# Exploring a minibinder for an AA1-like domain protein

The target is an AA1-like domain-containing protein from Mollisiaceae.

Target sequence: MRFSTISAIALPILSSFALADDTVTVSDLTVRNINSTIYSVSFSVANTTCSASQPTAVVVCGDSPYRFYIEENSLDSYNLTIYEQTGVAVGLYKEQEVSTICRAGPTGATDYVCQSFSNSTFTLTFDGQ

Starting minibinder: GRWYGDDEPESETVPPAEAAAVAARFRARMEAELVRLRAENPDKEIEVKVKLIQRKDRVTVIALNEVLN

Backbone model:
Amino acid sequence: MRFSTISAIALPILSSFALADDTVTVSDLTVRNINSTIYSVSFSVANTTCSASQPTAVVVCGDSPYRFYIEENSLDSYNLTIYEQTGVAVGLYKEQEVSTICRAGPTGATDYVCQSFSNSTFTLTFDGQ
Amino acid sequence: GRWYGDDEPESETVPPAEAAAVAARFRARMEAELVRLRAENPDKEIEVKVKLIQRKDRVTVIALNEVLN
Repeated sequence: MRFSTISAIALPILSSFALADDTVTVSDLTVRNINSTIYSVSFSVANTTCSASQPTAVVVCGDSPYRFYIEENSLDSYNLTIYEQTGVAVGLYKEQEVSTICRAGPTGATDYVCQSFSNSTFTLTFDGQ
Repeated sequence: GRWYGDDEPESETVPPAEAAAVAARFRARMEAELVRLRAENPDKEIEVKVKLIQRKDRVTVIALNEVLN
């Protein structure tokens, strides 16, 4: 909402503040899976790169408001939880399955590189839907 | 979902034998914080959520205070 001299505000957006949903796109999920263990993971969310080696708990994505947790459902299917801090002590989160296609990795029979082939839209809402 | 509380969901990954103790510790801390959160946000319904995720020989415990309305 932004828009004229007296306006000069007009910035963005009408509404208030609380309870706004957010929608972010997760792209380029790449998981290296060795011996049924996530050896590394990377992906982009809202222009932020998230990555980790051997992620075992919730990981903070650099200096961004995003964090993630990932667990394997099967070799080609991962549950990815995206957390977004939206204020000092408040945030949103969504857990969602992301499917991958896996290829042989560089170090042998139990090494796989699994990649998503399409973007996944995560709708972060207060009701978890 | 939506959480309230200090900056981040708490998480820790431990051997299965320790998971119940870690979950209890996280729940106690979240419940202590919940008293303040309810006082500061009387119109909100807030619930402690603790999730345990088992993988091979480890359990990851993740806890937060979730706002339901």

Every structure and outcome here comes from computation, and no affinity was measured.

## 1. R55N and L64Q

Relative to the starting design, R55N and L64Q made the binder a poorer predicted partner for the target. The binder's Arg55, in strand 3, had only grazed the target, while Leu64, in strand 4, had rested against the target's Tyr93. The mutant could not be docked reliably. Polar glutamine may suit that aromatic ring less well than leucine, but neither substitution was tested alone.

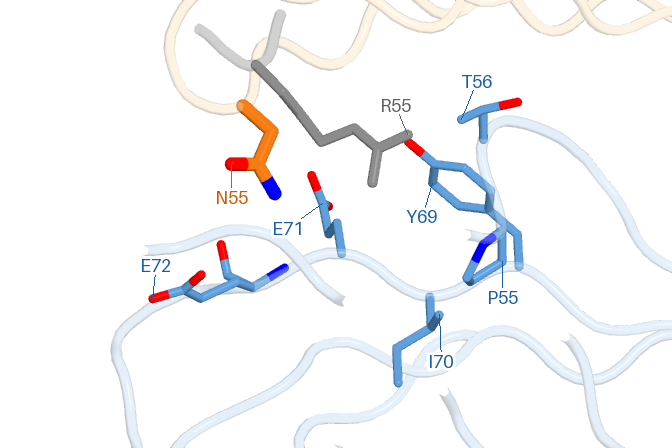
R55N near the target's Pro55, Thr56, Tyr69 and Ile70, with the old side chain gray, the new one orange and target residues blue. These views use one predicted model apiece and draw its polar contacts as dashes; some don't hold up in repeat predictions, and the text doesn't count them.

## 2. G1W and R2L

The flag on G1W with R2L was a predicted loss of affinity. In binder strand 1, Gly1 had made backbone hydrogen bonds with the target's Tyr93 and Thr125, and Arg2 had lain against Leu19, Val90, Leu92 and Phe126. The mutant's placement was uncertain. A bulky tryptophan might have disturbed the backbone pairing, though the leucine could also have contributed.

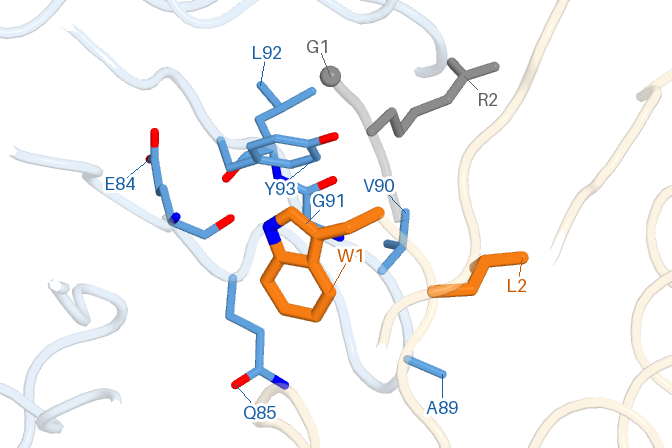
G1W and R2L laid onto the earlier pose, near the target's Val90, Gly91, Leu92 and Tyr93.

## 3. K51A and K56Y

Predicted binding after K51A and K56Y was much weaker. The binder's Lys51, in strand 3, had formed a salt bridge with the target's Glu95. Its loop residue Lys56 had touched the target's Ser36 and hydrogen-bonded to Thr37 and the Asn35 backbone. Both positive charges went at once, and no dependable pose emerged.

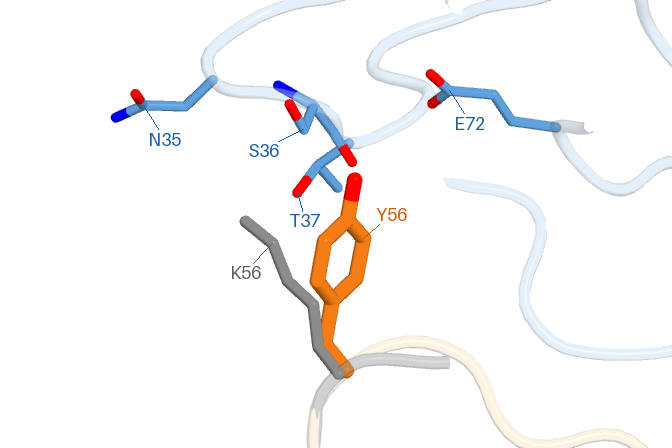
K56Y laid onto the earlier pose, beside the target's Asn35, Ser36 and Thr37.

## 4. E8D and E66R

Here was the takeaway for E8D and E66R: modelled binding deteriorated. The binder's loop residue Glu8 had leaned on the target's Arg67, and Glu66, in strand 4, had touched and hydrogen-bonded to the target's Tyr93. Shortening one acid or reversing the other's charge could have upset these contacts, but the pose was too uncertain to tell.

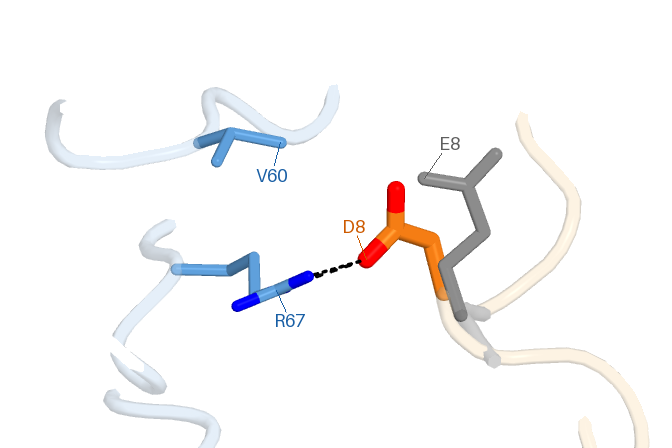
E8D near the target's Val60 and Arg67.

## 5. K51V

Against the target, K51V made for a far worse predicted binder. Valine cannot form the salt bridge that the binder's Lys51 had made with the target's Glu95, and the complex no longer settled convincingly. With this single substitution echoing mutant 3, the charge pair looked important.

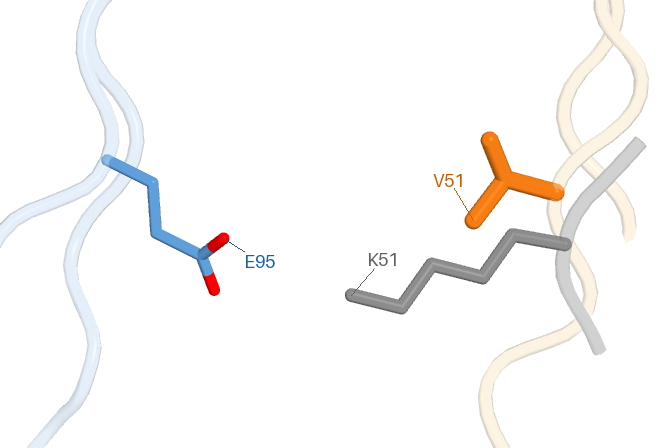
K51V opposite the target's Glu95.

## 6. R2I and D7R

Judged against the running best, R2I and D7R conferred essentially no change in predicted binding. The binder's Ile2 kept arginine's contacts with the target's Leu92 and Phe126 but lost Leu19 and Val90, and binder Trp3 also left Val90. In the following loop, Asp7 had hydrogen-bonded to the target's Gln85 and, through its backbone, Arg67, whereas Arg7 found no lasting partner. These losses did not explain the even result, and the starting design stayed in place.

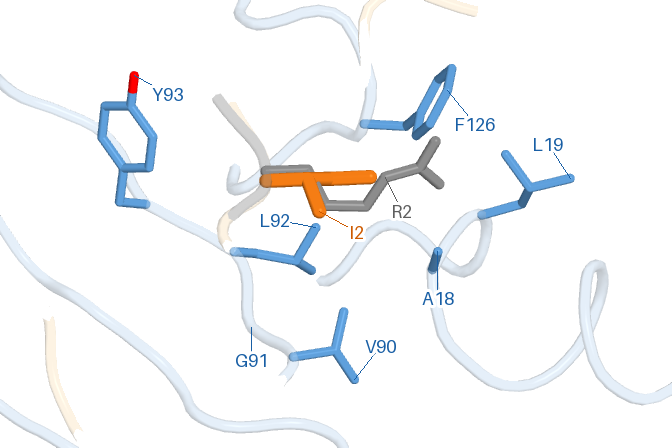
R2I near the target's Leu19, Val90, Leu92 and Phe126.

## 7. R2Y and G5S

Relative to the running best, R2Y and G5S were predicted to weaken binding. Tyrosine put a rigid ring where the binder's flexible Arg2 had fitted among hydrophobic target residues. Serine replaced binder Gly5, a loop residue whose backbone had bonded to that of the target's Ala89. Glycine allows bends that other residues resist, but without a trustworthy pose the cause remained open.

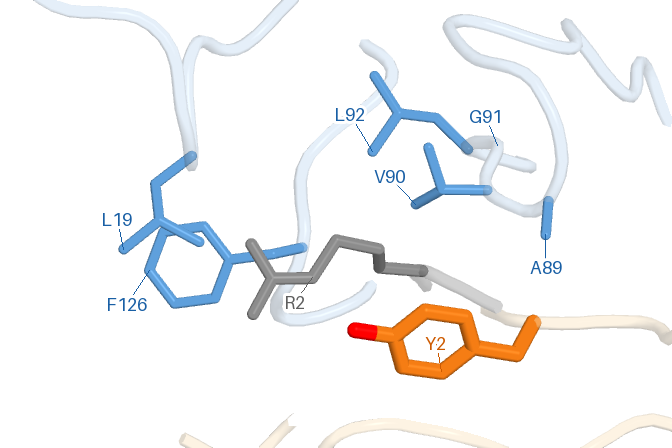
R2Y laid onto the earlier pose, near the target's Leu19, Val90, Leu92 and Phe126.

## 8. I53T

The flag on I53T was a large predicted affinity gain. In binder strand 3, Ile53 had sat against the target's Tyr69. Thr53 instead touched the target's Glu71 and hydrogen-bonded to it. Threonine keeps the branched shape that suits a strand while adding a hydroxyl, probably a better neighbour for a carboxylate. The binder's Asp7 also gained a hydrogen bond to the target's Ala89 backbone, and Glu8 a salt bridge with Arg67. This became the running best.

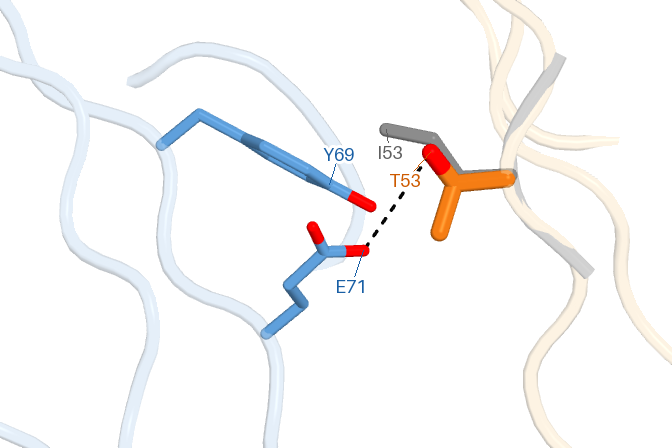
I53T beside the target's Tyr69 and Glu71.

## 9. K44S

Computed binding after K44S was much weaker. Neither lysine nor serine at this binder loop position held a target contact. Elsewhere, the binder's Trp3 lost the target's Val90, Asp7 lost its bond to Ala89, and Glu8 lost its salt bridge with Arg67. Any effect was presumably indirect.

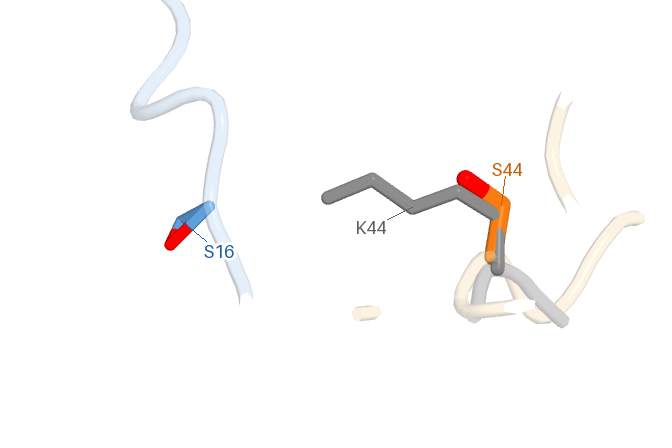
K44S, shown with the target's Ser16.

## 10. D7L

The takeaway for D7L was that predicted binding deteriorated sharply. The binder's Asp7 had hydrogen-bonded with the target's Arg67, Gln85 and Ala89, while Leu7 made no persistent contact. Binder Trp3 also lost the target's Tyr93, and Glu8 stopped resting on Arg67. Since the arginine in mutant 6 had shed contacts without an overall cost, leucine's hydrophobicity in a polar loop may have mattered too.

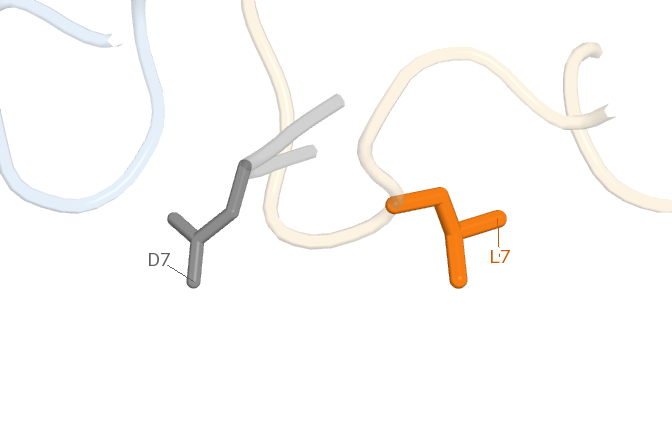
D7L with the old binder laid onto the new pose, and no target residue close enough to draw.

## 11. T60M

Against the target, T60M made for a worse binder in the model. In strand 4, the binder's Thr60 had touched the target's Tyr69 and hydrogen-bonded to the Thr56 backbone. Met60 lay against Thr56, Ala57 and Tyr69 but had no hydroxyl for that bond. Binder strand 2 gained contacts nearby, while binder Lys56 lost its bond to the target's Thr37. The extra packing apparently did not repay the polar losses.

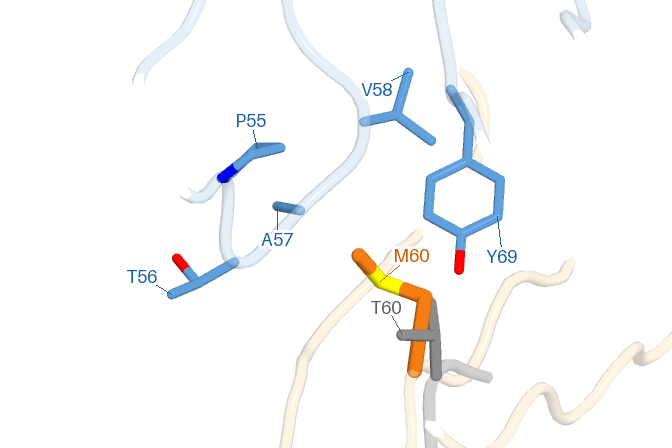
T60M near the target's Thr56, Ala57 and Tyr69.

## 12. K44A

Judged against the running best, K44A conferred diminished predicted binding. Like lysine, alanine in this binder loop had no stable target contact. The binder's Arg2 and Pro9 picked up the target's Val90 and Val58, respectively, but Asp7 let go of Gln85 and Ala89. With serine also faring poorly, Lys44 seemed useful for reasons its own contacts did not reveal.

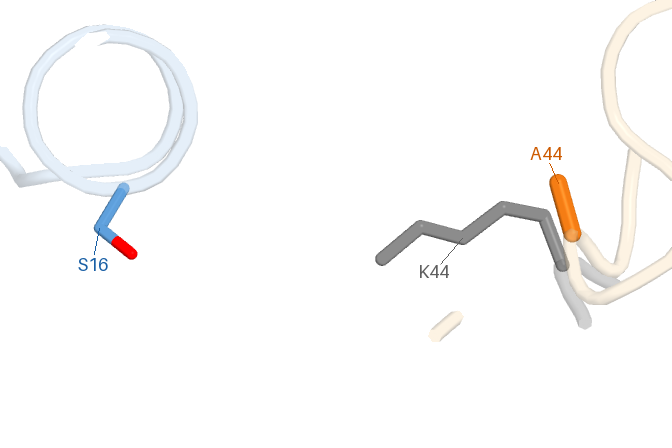
K44A, shown with the target's Ser16.

## 13. T13S and N41H

Relative to the running best, T13S and N41H made the binder a better predicted partner. In binder strand 2, Ser13 still touched the target's Thr56 but lacked threonine's hydrogen bond to its backbone. Loop position 41 of the binder had no regular target contact before or after, and binder Asp7 lost the target's Gln85 and Ala89. The contacts did not explain the gain, and both substitutions were carried forward.

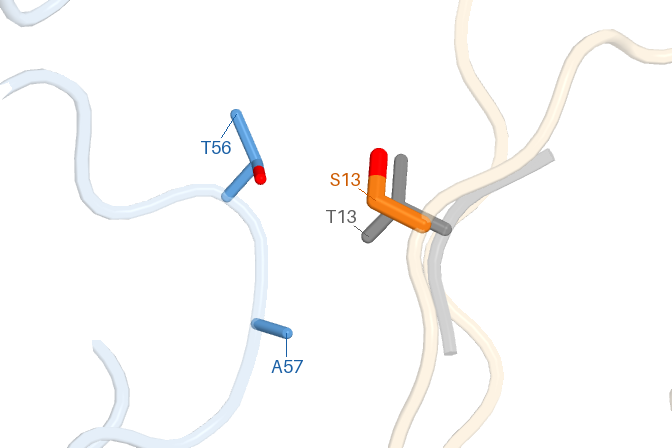
T13S beside the target's Thr56 and Ala57.

## 14. S11M

The flag on S11M was a large predicted affinity loss. The binder's Ser11, in strand 2, had nestled against the target's Val58 and hydrogen-bonded to its backbone. The mutant had no clear binding position. Methionine lacks the hydroxyl and was probably too long for such a close approach.

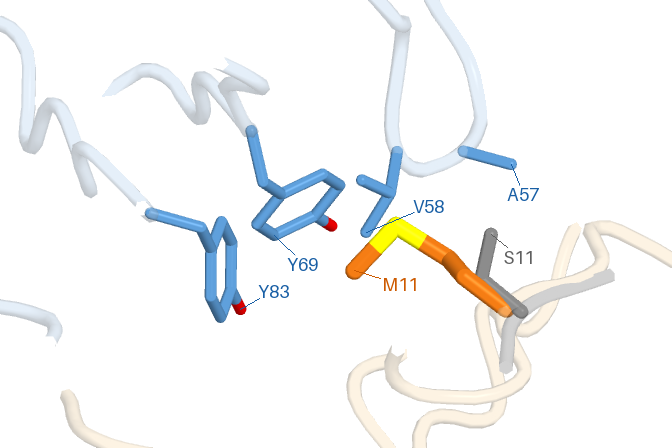
S11M laid onto the earlier pose, near the target's Ala57, Val58, Tyr69 and Tyr83.

## 15. D7L and R55K

Predicted binding after D7L and R55K was far weaker. The binder's Arg55 had by now formed a salt bridge with the target's Glu72 and a hydrogen bond to the Ser36 backbone, and Lys55 kept only the bridge. Binder Thr53 regained its bond to the target's Glu71. Neither Asp7 nor Leu7 consistently touched the target here, yet mutant 10 made leucine the likelier cause, perhaps through the loop's shape.

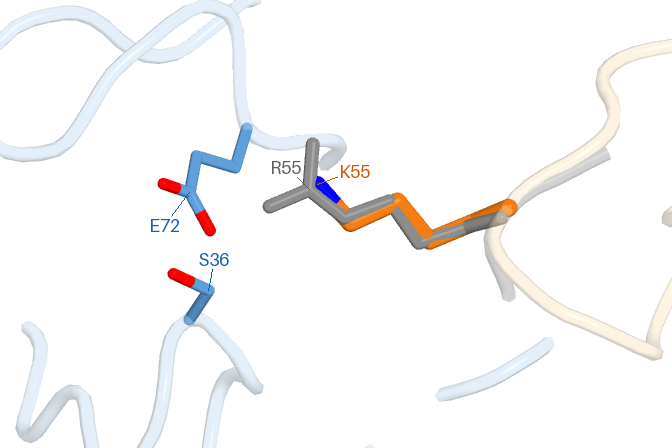
R55K near the target's Ser36 and Glu72.

## 16. G5S and E8D

The takeaway for G5S and E8D was that computed binding declined. The binder's Ser5 preserved the backbone bond with the target's Ala89, and Asp8 formed a salt bridge with Arg67, which Glu8 had only brushed in the running best. Binder Thr53 bonded to the target's Glu71, while Thr60 lost Ala57. These mostly favorable contacts did not account for the drop.

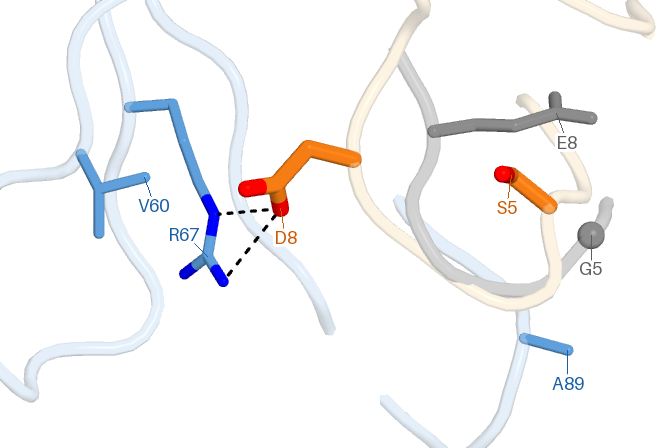
E8D and G5S near the target's Val60, Arg67 and Ala89.

## 17. Y4I and R55K

Against the target, Y4I and R55K made for a better predicted binder. In binder strand 1, Ile4 touched the target's Val90 as tyrosine had, and its branched, hydrophobic side chain plausibly suited both strand and partner. Binder Lys55 kept the Glu72 salt bridge and rested on the target's Ser36 instead of bonding to its backbone. Binder Asp7 recovered hydrogen bonds with the target's Arg67 and Gln85. Credit could not be divided, and both substitutions joined the running best.

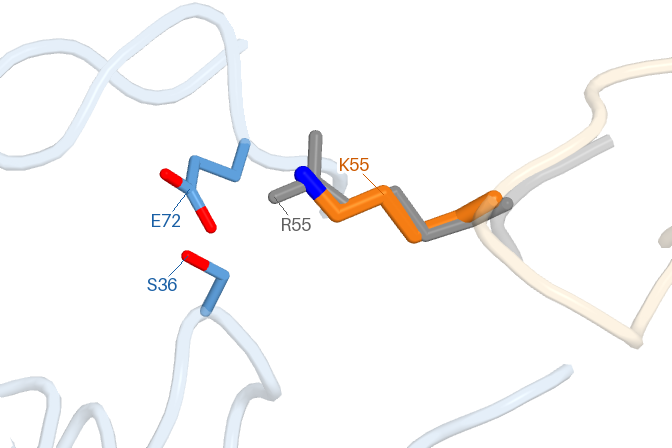
R55K beside the target's Ser36 and Glu72.

## 18. S13D and K56I

Judged against the running best, S13D and K56I conferred diminished predicted binding. The binder's Asp13 still touched the target's Thr56, but Ile56 lost all of lysine's contacts with Asn35, Ser36 and Thr37. Binder Trp3 and Lys55 gained bonds to the target backbone, though Trp3 left Tyr83 and Glu84 and Asp7 lost Arg67. Isoleucine's inability to make side-chain hydrogen bonds was a plausible cause, but it was not isolated.

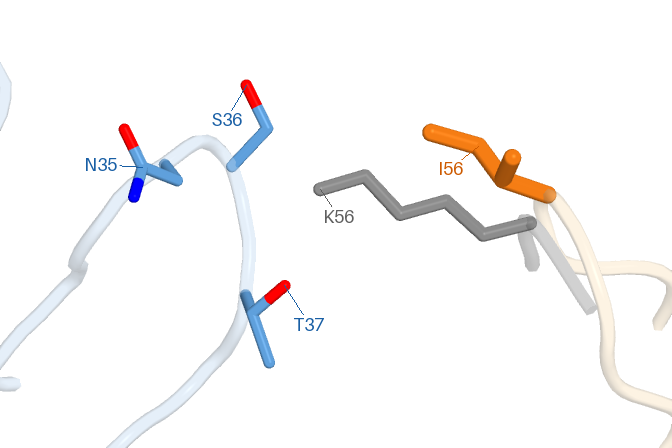
K56I near the target's Asn35, Ser36 and Thr37.

## What this target wants

The best design was mutant 17, carrying Y4I, T13S, N41H, I53T and R55K. It had a confidently modelled interface and far better predicted binding than the start.

Final sequence: GRWIGDDEPESESVPPAEAAAVAARFRARMEAELVRLRAEHPDKEIEVKVKLTQKKDRVTVIALNEVLN

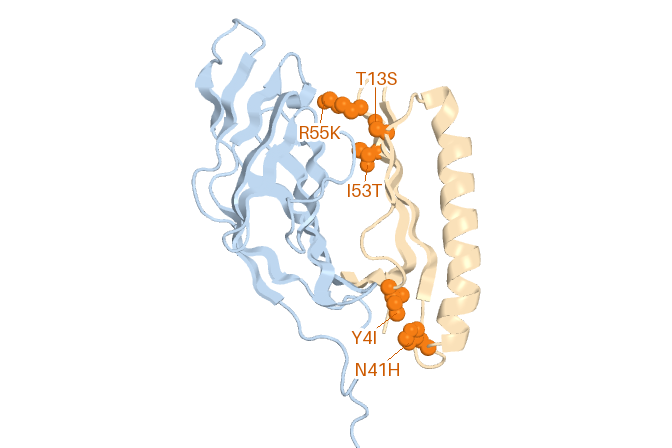
The final complex, with the target pale blue, the binder pale orange and side chains that differ from the start as orange spheres.

The predictions favored a first strand paired with the target's backbone, through binder Gly1, Trp3 and the adjoining Gly5. Trp3 spread across target residues including Tyr83, Gln85 and Tyr93, with Ile4 on Val90. Binder Ile62 covered the target's Val58 and Tyr69, and Leu64 and Glu66 met Tyr93. Trp3 and Ile62 were never varied, so their importance was inferred from contacts alone.

Small hydroxyl side chains were favored at binder positions 11, 53 and 60, bonding to the target's Val58 backbone, Glu71 and Thr56 backbone, respectively. I53T was the clearest single gain. The modelled interface also matched charges, with binder Lys51 facing the target's Glu71 and Glu95, Lys55 facing Glu72, and Glu8 facing Arg67. Binder Lys56 reached the target's polar stretch from Asn35 to Thr37.

The predictions disfavored hydrophobic replacements at binder positions 7, 11, 51 and 60, and possibly 56. They also favored keeping Lys44, even though it had no lasting contact with the target.